Fitting a nanobody to an archaeal GYD domain protein

A proline sits in a short loop between a helix and a strand of our target, a GYD domain-containing protein from Archaea. Around it lies the site for a 120-residue nanobody. All structures and binding effects here are computed estimates, untested by experiment.

Target sequence: MHFVTLIRFKKKLTKEDVDRTDRIIRENPSVKVREMLWTFGHYDGILVAEAPDAETYLKFILQFTDYLSTETLAAFPREQALKLAGLR

Starting nanobody: EVQLVESGGGLVQPGGSLRLSCTTSTSITSINSMGWYRQAPGKQRELVASISSSGSTYYADSMKGRFTISRDNARNTVFLEMNNLTTEDTAVYYCNAFLWSSYGRGTDYWGQGTQVTVSS

Predicted structure:
């Protein structure tokens, strides 16, 4: 399943927060982080990922919620979405 | 570019065991995670088990207690030990390597797959 998580920092991030984020990603091999970008607007970051199911992804995201505010979207590849909408 | 070679598939009776191997063309310590996926006829490819470079593991719920993923860094090899096999485990098993870079991009590499058939 595909997910997009919109991120706002709850505080100014430290090197320790970045190291912790990297460790959580490394320790959850069922979640494939496709893209991770810092953004300059209402959101501070975007995470594009794949996981086997929503429960697995939620367990992964909950490890960040003490220092990151998150909004997660279920997502579909463009061609899959077009087929479901009857546009392909 | 990472190339993956699976081996160890075959025909086995219900209740039997198999060990799958996946050897990589690069050091597995530089790969973010290695994993095994399977695809049965008419089904989508599903994650079976994965192991991180630090040794953290994941197992799909239906495989817990029956399957064990492990790694041998010196041989650049990841193993899947499969025990108490049933006909529901019949599928092509694919090795996967996932590389995530500090540039914030992840890339998959796949093996060609190895057939596992569980039948009487």
């Amino acid at each position: 399943m595909h997910f997009v998580t919109l991120i706002r920092f709850k505080k100014k991030l430290t090197k320790e927060d970045v190291d912790r984020t990297d460790r959580i990603i490394r320790e959850n091999p069922s979640v494939k982080v496709r893209e991770m970008l810092w953004t300059f607007g209402h959101y501070d970051g975007i995470l594009v990922a794949e996981a086997p199911d929503a429960e697995t992804y939620l367990k992964f995201i909950l490890q960040f919620t003490d220092y990151l505010s998150t909004e997660t979207l279920a997502a579909f590849p463009r061609e899959q979405a077009l087929k479901l909408a009857g546009l392909r | 570019e990472v190339q993956l070679v699976e081996s160890g598939g075959g025909l086995v009776q219900p209740g039997g065991s198999l060990r799958l191997s996946c050897t990589t063309s690069t050091s597995i310590t530089s790969i973010n995670s290695m994993g095994w996926y399977r695809q049965a006829p008419g089904k989508q490819r599903e994650l079976v088990a994965s192991i991180s470079s630090s040794g953290s593991t994941y197992y799909a719920d239906s495989m817990k207690g029956r399957f064990t993923i492990s790694r041998d860094n010196a041989r650049n090899t990841v193993f899947l030990e499969m025990n108490n096999l049933t006909t529901e485990d019949t599928a092509v098993y694919y090795c996967n390597a996932f590389l995530w870079s500090s540039y914030g991009r992840g890339t998959d590499y796949w093996g060609q797959g190895t057939q596992v058939t569980v039948s009487s």

Numbering runs sequentially along each chain, without an antibody scheme. The proline, target Pro29, meets binder Ser33 in CDR1 and Ser50 and Ser52 in CDR2, the first two binding loops. The third, CDR3, follows the target strand from Lys32 to Met36. Each variant mutates the parent, meaning the best nanobody so far.

Problem: Does the variant with Phe98 to Tyr and Trp100 to Leu gain or lose predicted affinity?

Solution: It gains predicted affinity and becomes the parent. In CDR3, Tyr98 still rests against target Lys32 and Val33, giving up Arg34 but adding a hydrogen bond to the Val33 backbone. The smaller Leu100 keeps target Val33 and releases Ile25 and Met36. The new hydroxyl may outweigh the lost packing, though neither mutation is tested alone.

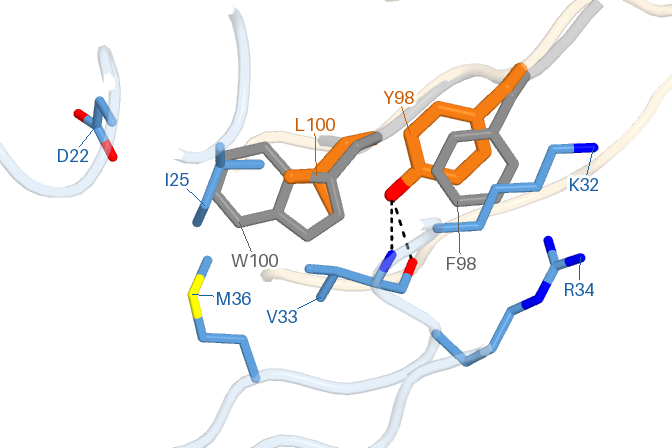
Phe98 to Tyr and Trp100 to Leu, old side chains gray and new ones orange, with target residues including Ile25, Lys32 and Val33 in blue. These views use one predicted model apiece and draw its polar contacts as dashes; the text counts only contacts that most of the models share.

Problem: What is the expected affinity change for Tyr58 to Asn with Gly106 to Tyr?

Solution: A large decrease is expected. In the parent, CDR2's Tyr58 lies against target Ser30 and Pro52, while CDR3's Gly106 bonds backbone to backbone with target Arg34. The variant cannot be placed reliably, so its contacts are unknown.

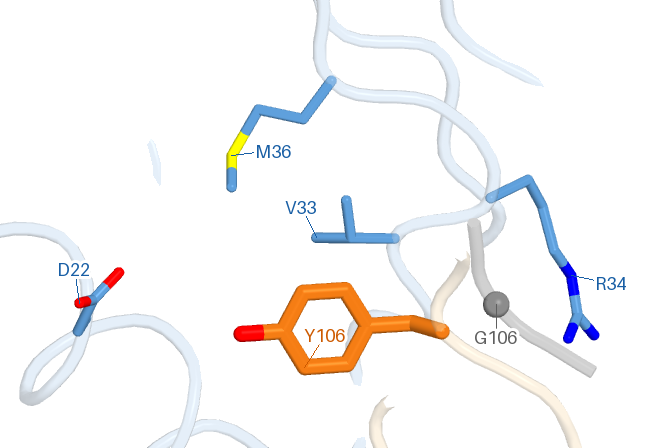
Gly106 to Tyr, with target Val33, Arg34 and Met36.

Problem: Do Leu100 to Pro and Tyr103 to Arg tend to improve or spoil predicted binding?

Solution: They spoil predicted binding badly. These CDR3 positions previously touched target Val33 and grazed Met36, respectively, and now no trustworthy arrangement emerges. Proline restricts the backbone and might distort the loop.

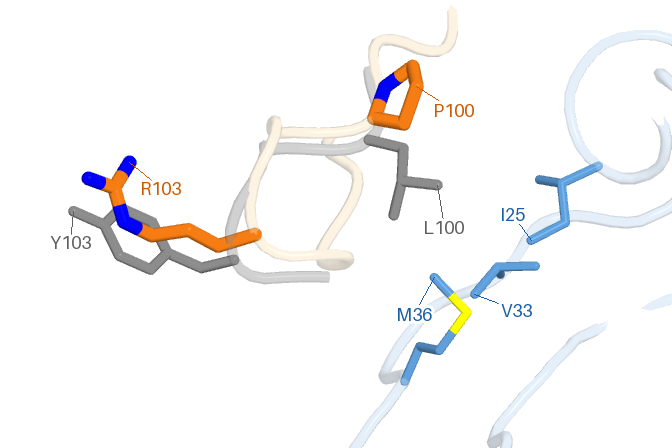
Leu100 to Pro and Tyr103 to Arg, with target Ile25, Val33 and Met36.

Problem: Is the CDR2 variant with Ser50 to His, Ser53 to Thr and Ser56 to Arg worth pursuing?

Solution: No, it is predicted to bind far worse. His50 keeps the bond to target Pro29, Thr53 stays peripheral, and Arg56 trades packing on target Glu27 for a bond to its backbone. However, binder Ser52 and Ser54 lose their hold on target Arg26, and binder Leu47 leaves target Ser30. Larger side chains may unseat the loop.

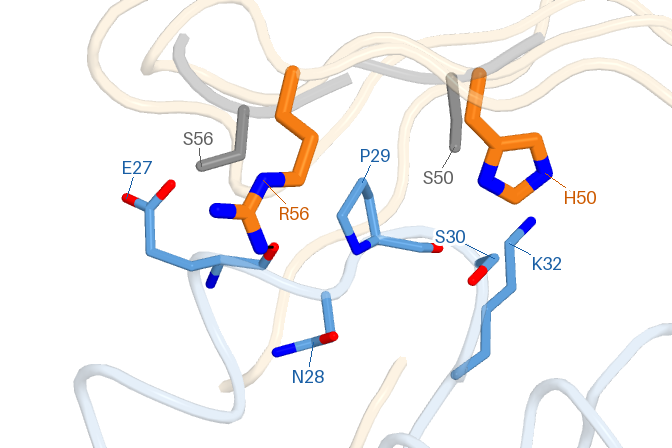
Ser50 to His and Ser56 to Arg, with target Glu27, Pro29 and Ser30.

Problem: Gly106 to Asp with Thr107 to Trp: keep or toss?

Solution: Toss; modelled binding worsens sharply. Trp107 leans on target Arg34, which threonine only brushed, but Asp106 loses glycine's backbone bond to that residue. Side-chain packing seems a poor substitute for pairing with the strand.

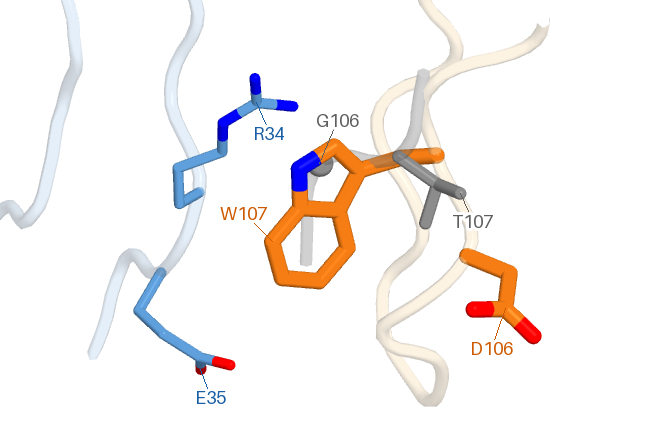
Gly106 to Asp and Thr107 to Trp near target Arg34 and Glu35, with the parent overlaid on the new pose.

Problem: Is weaker binding expected from Thr57 to Val with Gly104 to Tyr?

Solution: Yes, weaker binding is predicted. Position 57 stays at the fringe of target Pro29. Tyr104 retains the backbone bond to target Met36, packs against Ile25 and Met36, and hydrogen-bonds to Asp22. Yet binder Ser52 and Ser54 lose their contacts with target Arg26, so gains in CDR3 may come at CDR2's expense.

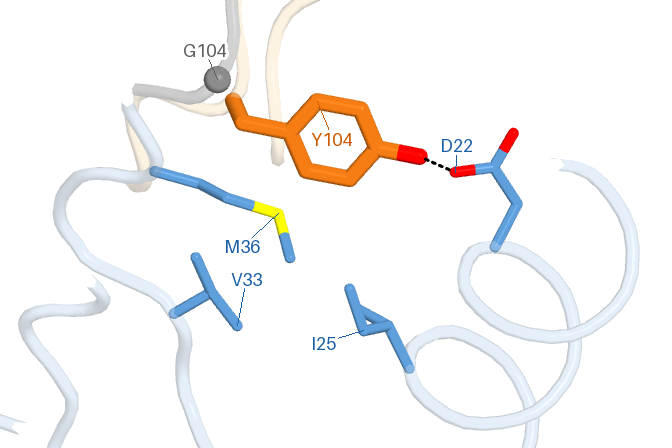
Gly104 to Tyr, with target Asp22, Ile25 and Met36.

Problem: Does the variant with Ser56 to Glu and Tyr58 to Glu gain or lose modelled affinity?

Solution: It loses a great deal of predicted affinity. Glu56 puts a negative charge beside target Glu27, where repulsion is likely. Glu58 hydrogen-bonds to target Ser30 but lacks the ring's contact with Pro52. Binder Ser50 and Ser52 also lose their bonds to the target backbone.

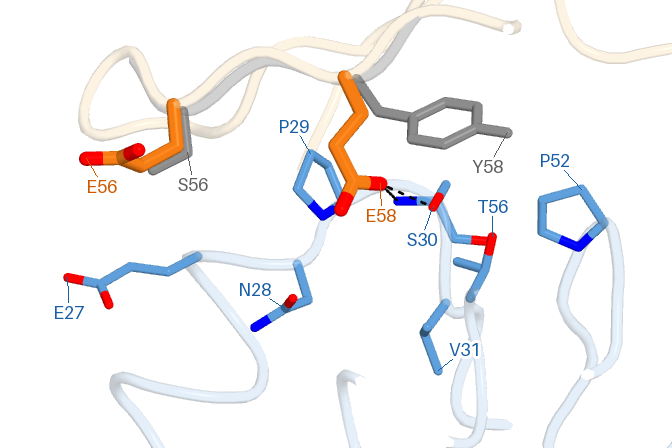
Ser56 to Glu and Tyr58 to Glu, with target Glu27, Ser30 and Pro52.

Problem: What affinity change is expected from Gly104 to Met with Gly106 to Tyr?

Solution: A steep predicted drop. The backbone bonds to target Met36 and Arg34 both disappear. Met104 finds no lasting contact, while Tyr106 settles on target Val33, which binder Leu100 vacates. The glycines probably let CDR3 lie close along the strand.

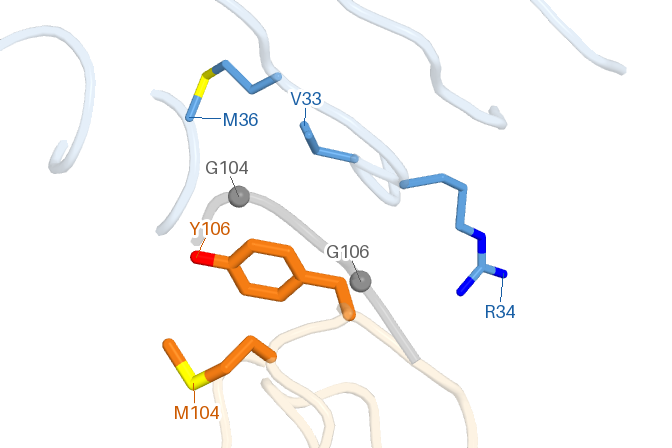
Gly104 to Met and Gly106 to Tyr, with target Val33, Arg34 and Met36.

Problem: Do Thr57 to Tyr, Tyr98 to Phe and Arg105 to Ala improve or spoil computed binding?

Solution: They spoil it severely in the prediction. Tyr57 remains marginal, Phe98 loses the hydrogen bond and packing with target Val33, and Ala105 gives up CDR3's salt bridge to target Glu35. Either loss could matter, and extra packing by binder Tyr37 and Leu47 does not compensate.

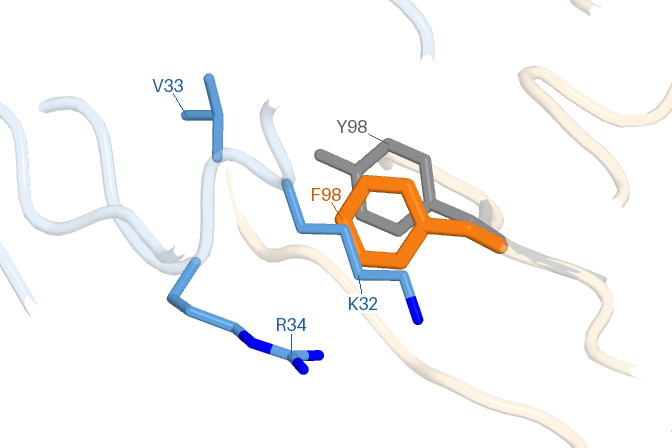
Tyr98 to Phe, with target Lys32, Val33 and Arg34.

Problem: Is combining Ser54 to Asp, Ser56 to Gly and Asp108 to Glu worthwhile?

Solution: No, computed binding is much worse. Asp54 gains a salt bridge to target Arg26, but Gly56 abandons target Glu27. In CDR3, Asp108 bridged target Lys32 and Arg34; the longer Glu108 holds only Arg34 and sits near the like charge of target Glu50. Binder Ser50 also loses its hydrogen bond.

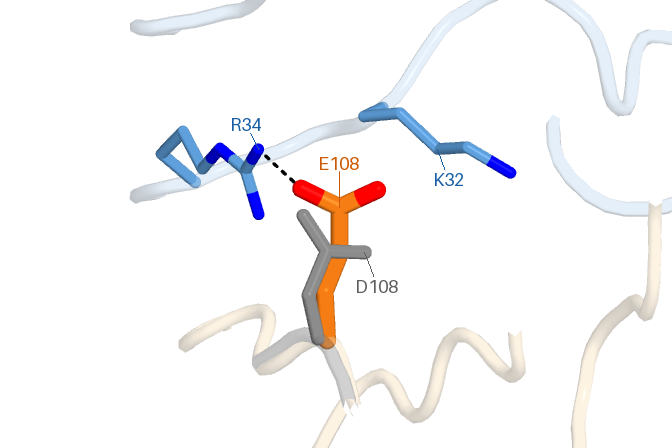
Asp108 to Glu, with target Lys32 and Arg34.

Problem: Ser52 to Asn, Ser56 to Tyr and Gly104 to Glu: keep or toss?

Solution: Toss; predicted binding worsens greatly. The original residues engaged target Arg26 and Pro29, Glu27, and Met36, respectively. Without a dependable model of the new complex, contacts cannot tell us which mutation is responsible.

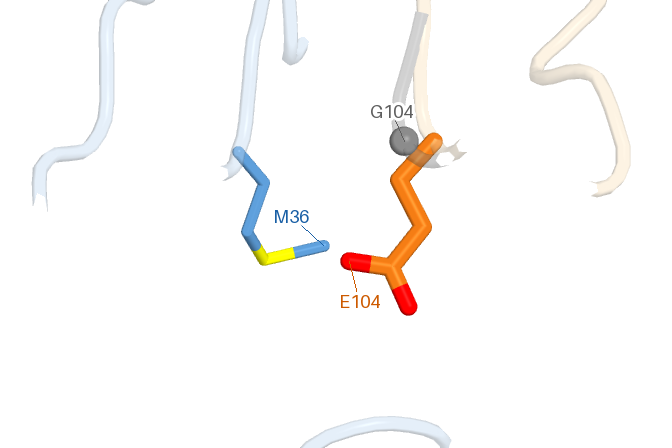
Gly104 to Glu, with target Met36.

Problem: Is the variant with Thr57 to Tyr and Tyr103 to Leu expected to bind less well than the parent?

Solution: No, comparable binding is predicted, and the parent stays. Before and after, these positions only skim target Pro29 and Met36, which may explain their tolerance. Added contacts from binder Arg105 and Gly106 bring no clear benefit.

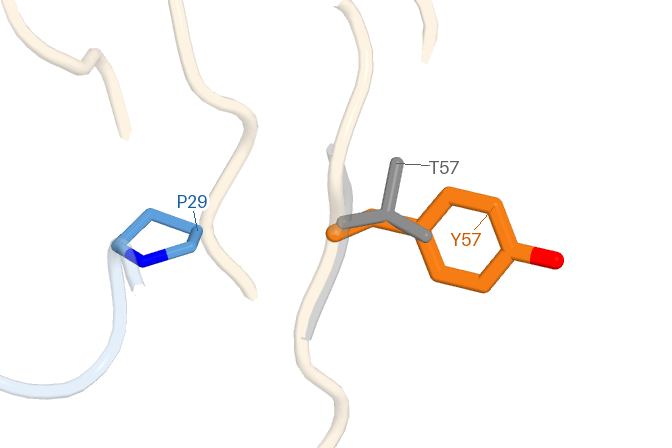
Thr57 to Tyr, with target Pro29.

Problem: Does the CDR1 variant with Ser33 to Thr and Met34 to Val gain or lose computed affinity?

Solution: It gains predicted affinity, and both mutations carry forward. Thr33 sits against target Pro29 as serine did, and position 34 still has no stable target contact. Binder Gly106 adds a backbone bond to target Val33. Threonine's extra methyl might fit the proline more snugly, but the contacts do not settle the cause.

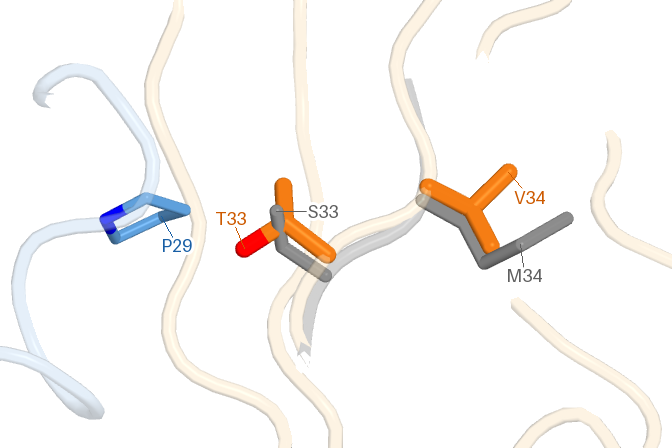
Ser33 to Thr and Met34 to Val, with target Pro29.

Problem: What is the expected affinity change for Ser50 to Glu with Tyr58 to Trp?

Solution: A large decrease is expected. Trp58 preserves the packing on target Ser30 and Pro52. Glu50 shifts its hydrogen bond from target Pro29 to Ser30 and forms a salt bridge with Lys32. That lysine loses its bonds to binder Asn96 and Asp108, so the new charge appears to compete with existing partners.

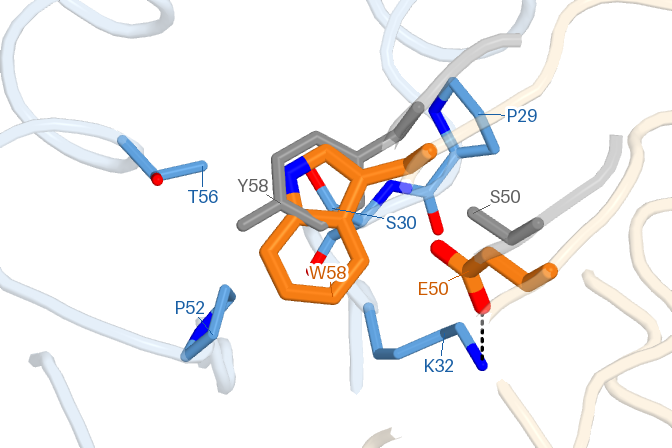
Ser50 to Glu and Tyr58 to Trp, with target Pro29, Ser30, Lys32 and Pro52.

Problem: Do Ser54 to Glu and Ser101 to Asp tend to improve or spoil modelled binding?

Solution: They seem to do neither in the prediction, so the parent stays. Glu54 adds a salt bridge to target Arg26 but approaches target Glu27, and attraction and repulsion may cancel. Asp101 in CDR3 makes no steady contact, and binder Ser52 stops packing against target Pro29.

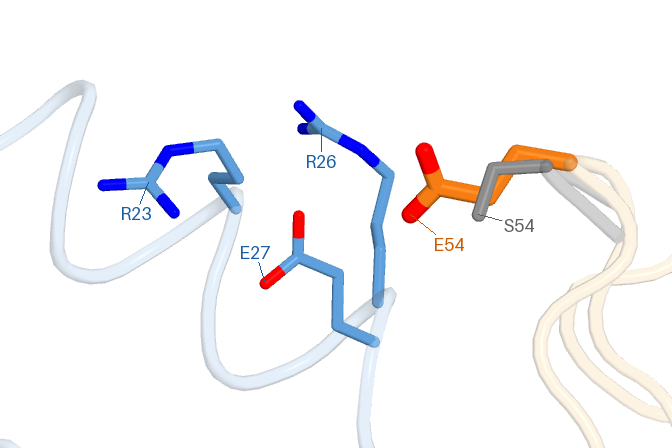
Ser54 to Glu, with target Arg23, Arg26 and Glu27.

Problem: Is the variant with Ser52 to Tyr, Tyr58 to Thr and Arg105 to Gln worth pursuing?

Solution: No, it is predicted to bind far worse. Tyr52 reaches target Glu27 but forfeits the bond to Arg26. Thr58 leaves target Ser30 and Pro52, and Gln105 replaces the salt bridge to target Glu35 with a hydrogen bond and packing. Binder Thr33, Ser50 and Ser56 lose contacts too, suggesting a wider disturbance around the proline.

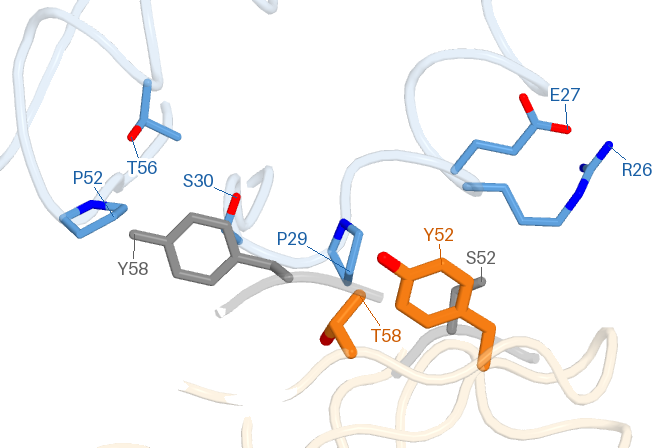
Ser52 to Tyr and Tyr58 to Thr, with target Arg26, Glu27, Pro29, Ser30 and Pro52.

Problem: Is weaker binding expected from Asn32 to Thr, Ser54 to Ile and Tyr103 to Gly?

Solution: No, better binding is predicted, and all three are kept. Ile54 extends serine's contact with target Arg26 to Glu27, plausibly covering the hydrocarbon parts of both without adding charge. Thr32 in CDR1 stays off the interface, Gly103 stays at its edge, and binder Gly106 loses its extra bond to target Val33. Ile54 is a tempting explanation, but no variant isolates it.

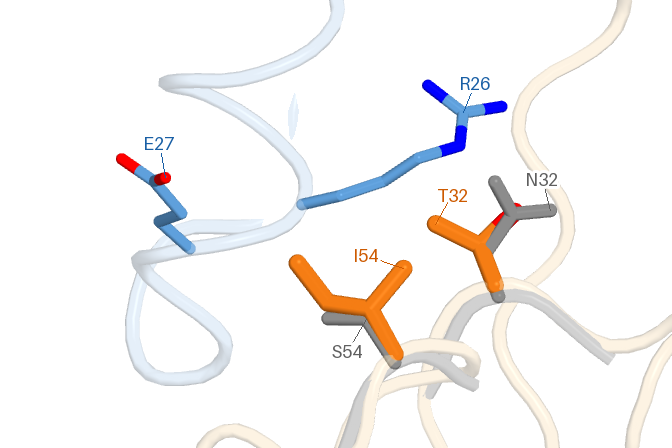
Ser54 to Ile and Asn32 to Thr, with target Arg26 and Glu27.

This last variant is the best overall, with a confidently modelled interface and far better predicted binding than the start. It carries Asn32 to Thr, Ser33 to Thr, Met34 to Val, Ser54 to Ile, Phe98 to Tyr, Trp100 to Leu and Tyr103 to Gly.

Final nanobody: EVQLVESGGGLVQPGGSLRLSCTTSTSITSITTVGWYRQAPGKQRELVASISSIGSTYYADSMKGRFTISRDNARNTVFLEMNNLTTEDTAVYYCNAYLLSSGGRGTDYWGQGTQVTVSS

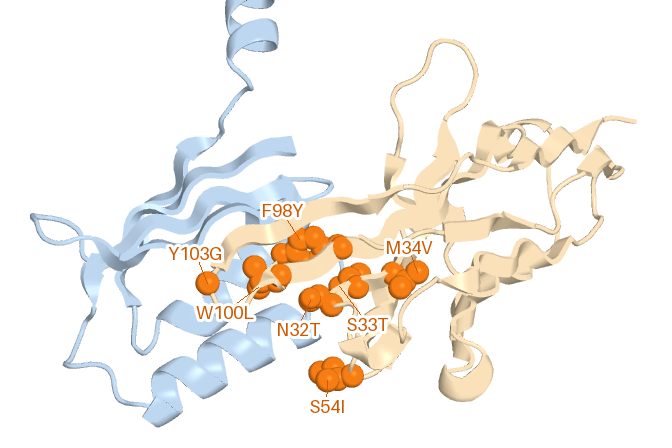
The final complex, target pale blue and binder pale orange, with side chains that differ from the start as orange spheres.

What does this target want? Every variant combines mutations, so preferences at single positions are inferences. Around target Pro29, the predictions favor small hydroxyl side chains: binder Thr33 for packing, and Ser50 and Ser52 for bonds to the target backbone. They also favor uncharged Ile54 and small Ser56 against the helix, and binder Tyr58 over target Ser30 and Pro52.

Along the strand, they favor glycines at binder positions 104 and 106 for backbone pairing, with Tyr98 and Leu100 on target Val33. Binder Arg105 complements target Glu35, and binder Asp108 spans target Lys32 and Arg34, while the binder's Tyr37 and Asn96 hydrogen-bond to that lysine.

The predictions argue against bulk at binder positions 50, 52 and 106, proline at 100, an acid at 56, and a rival partner for target Lys32. A new contact is unlikely to help if it costs the existing hydrogen bonds to the target's backbone.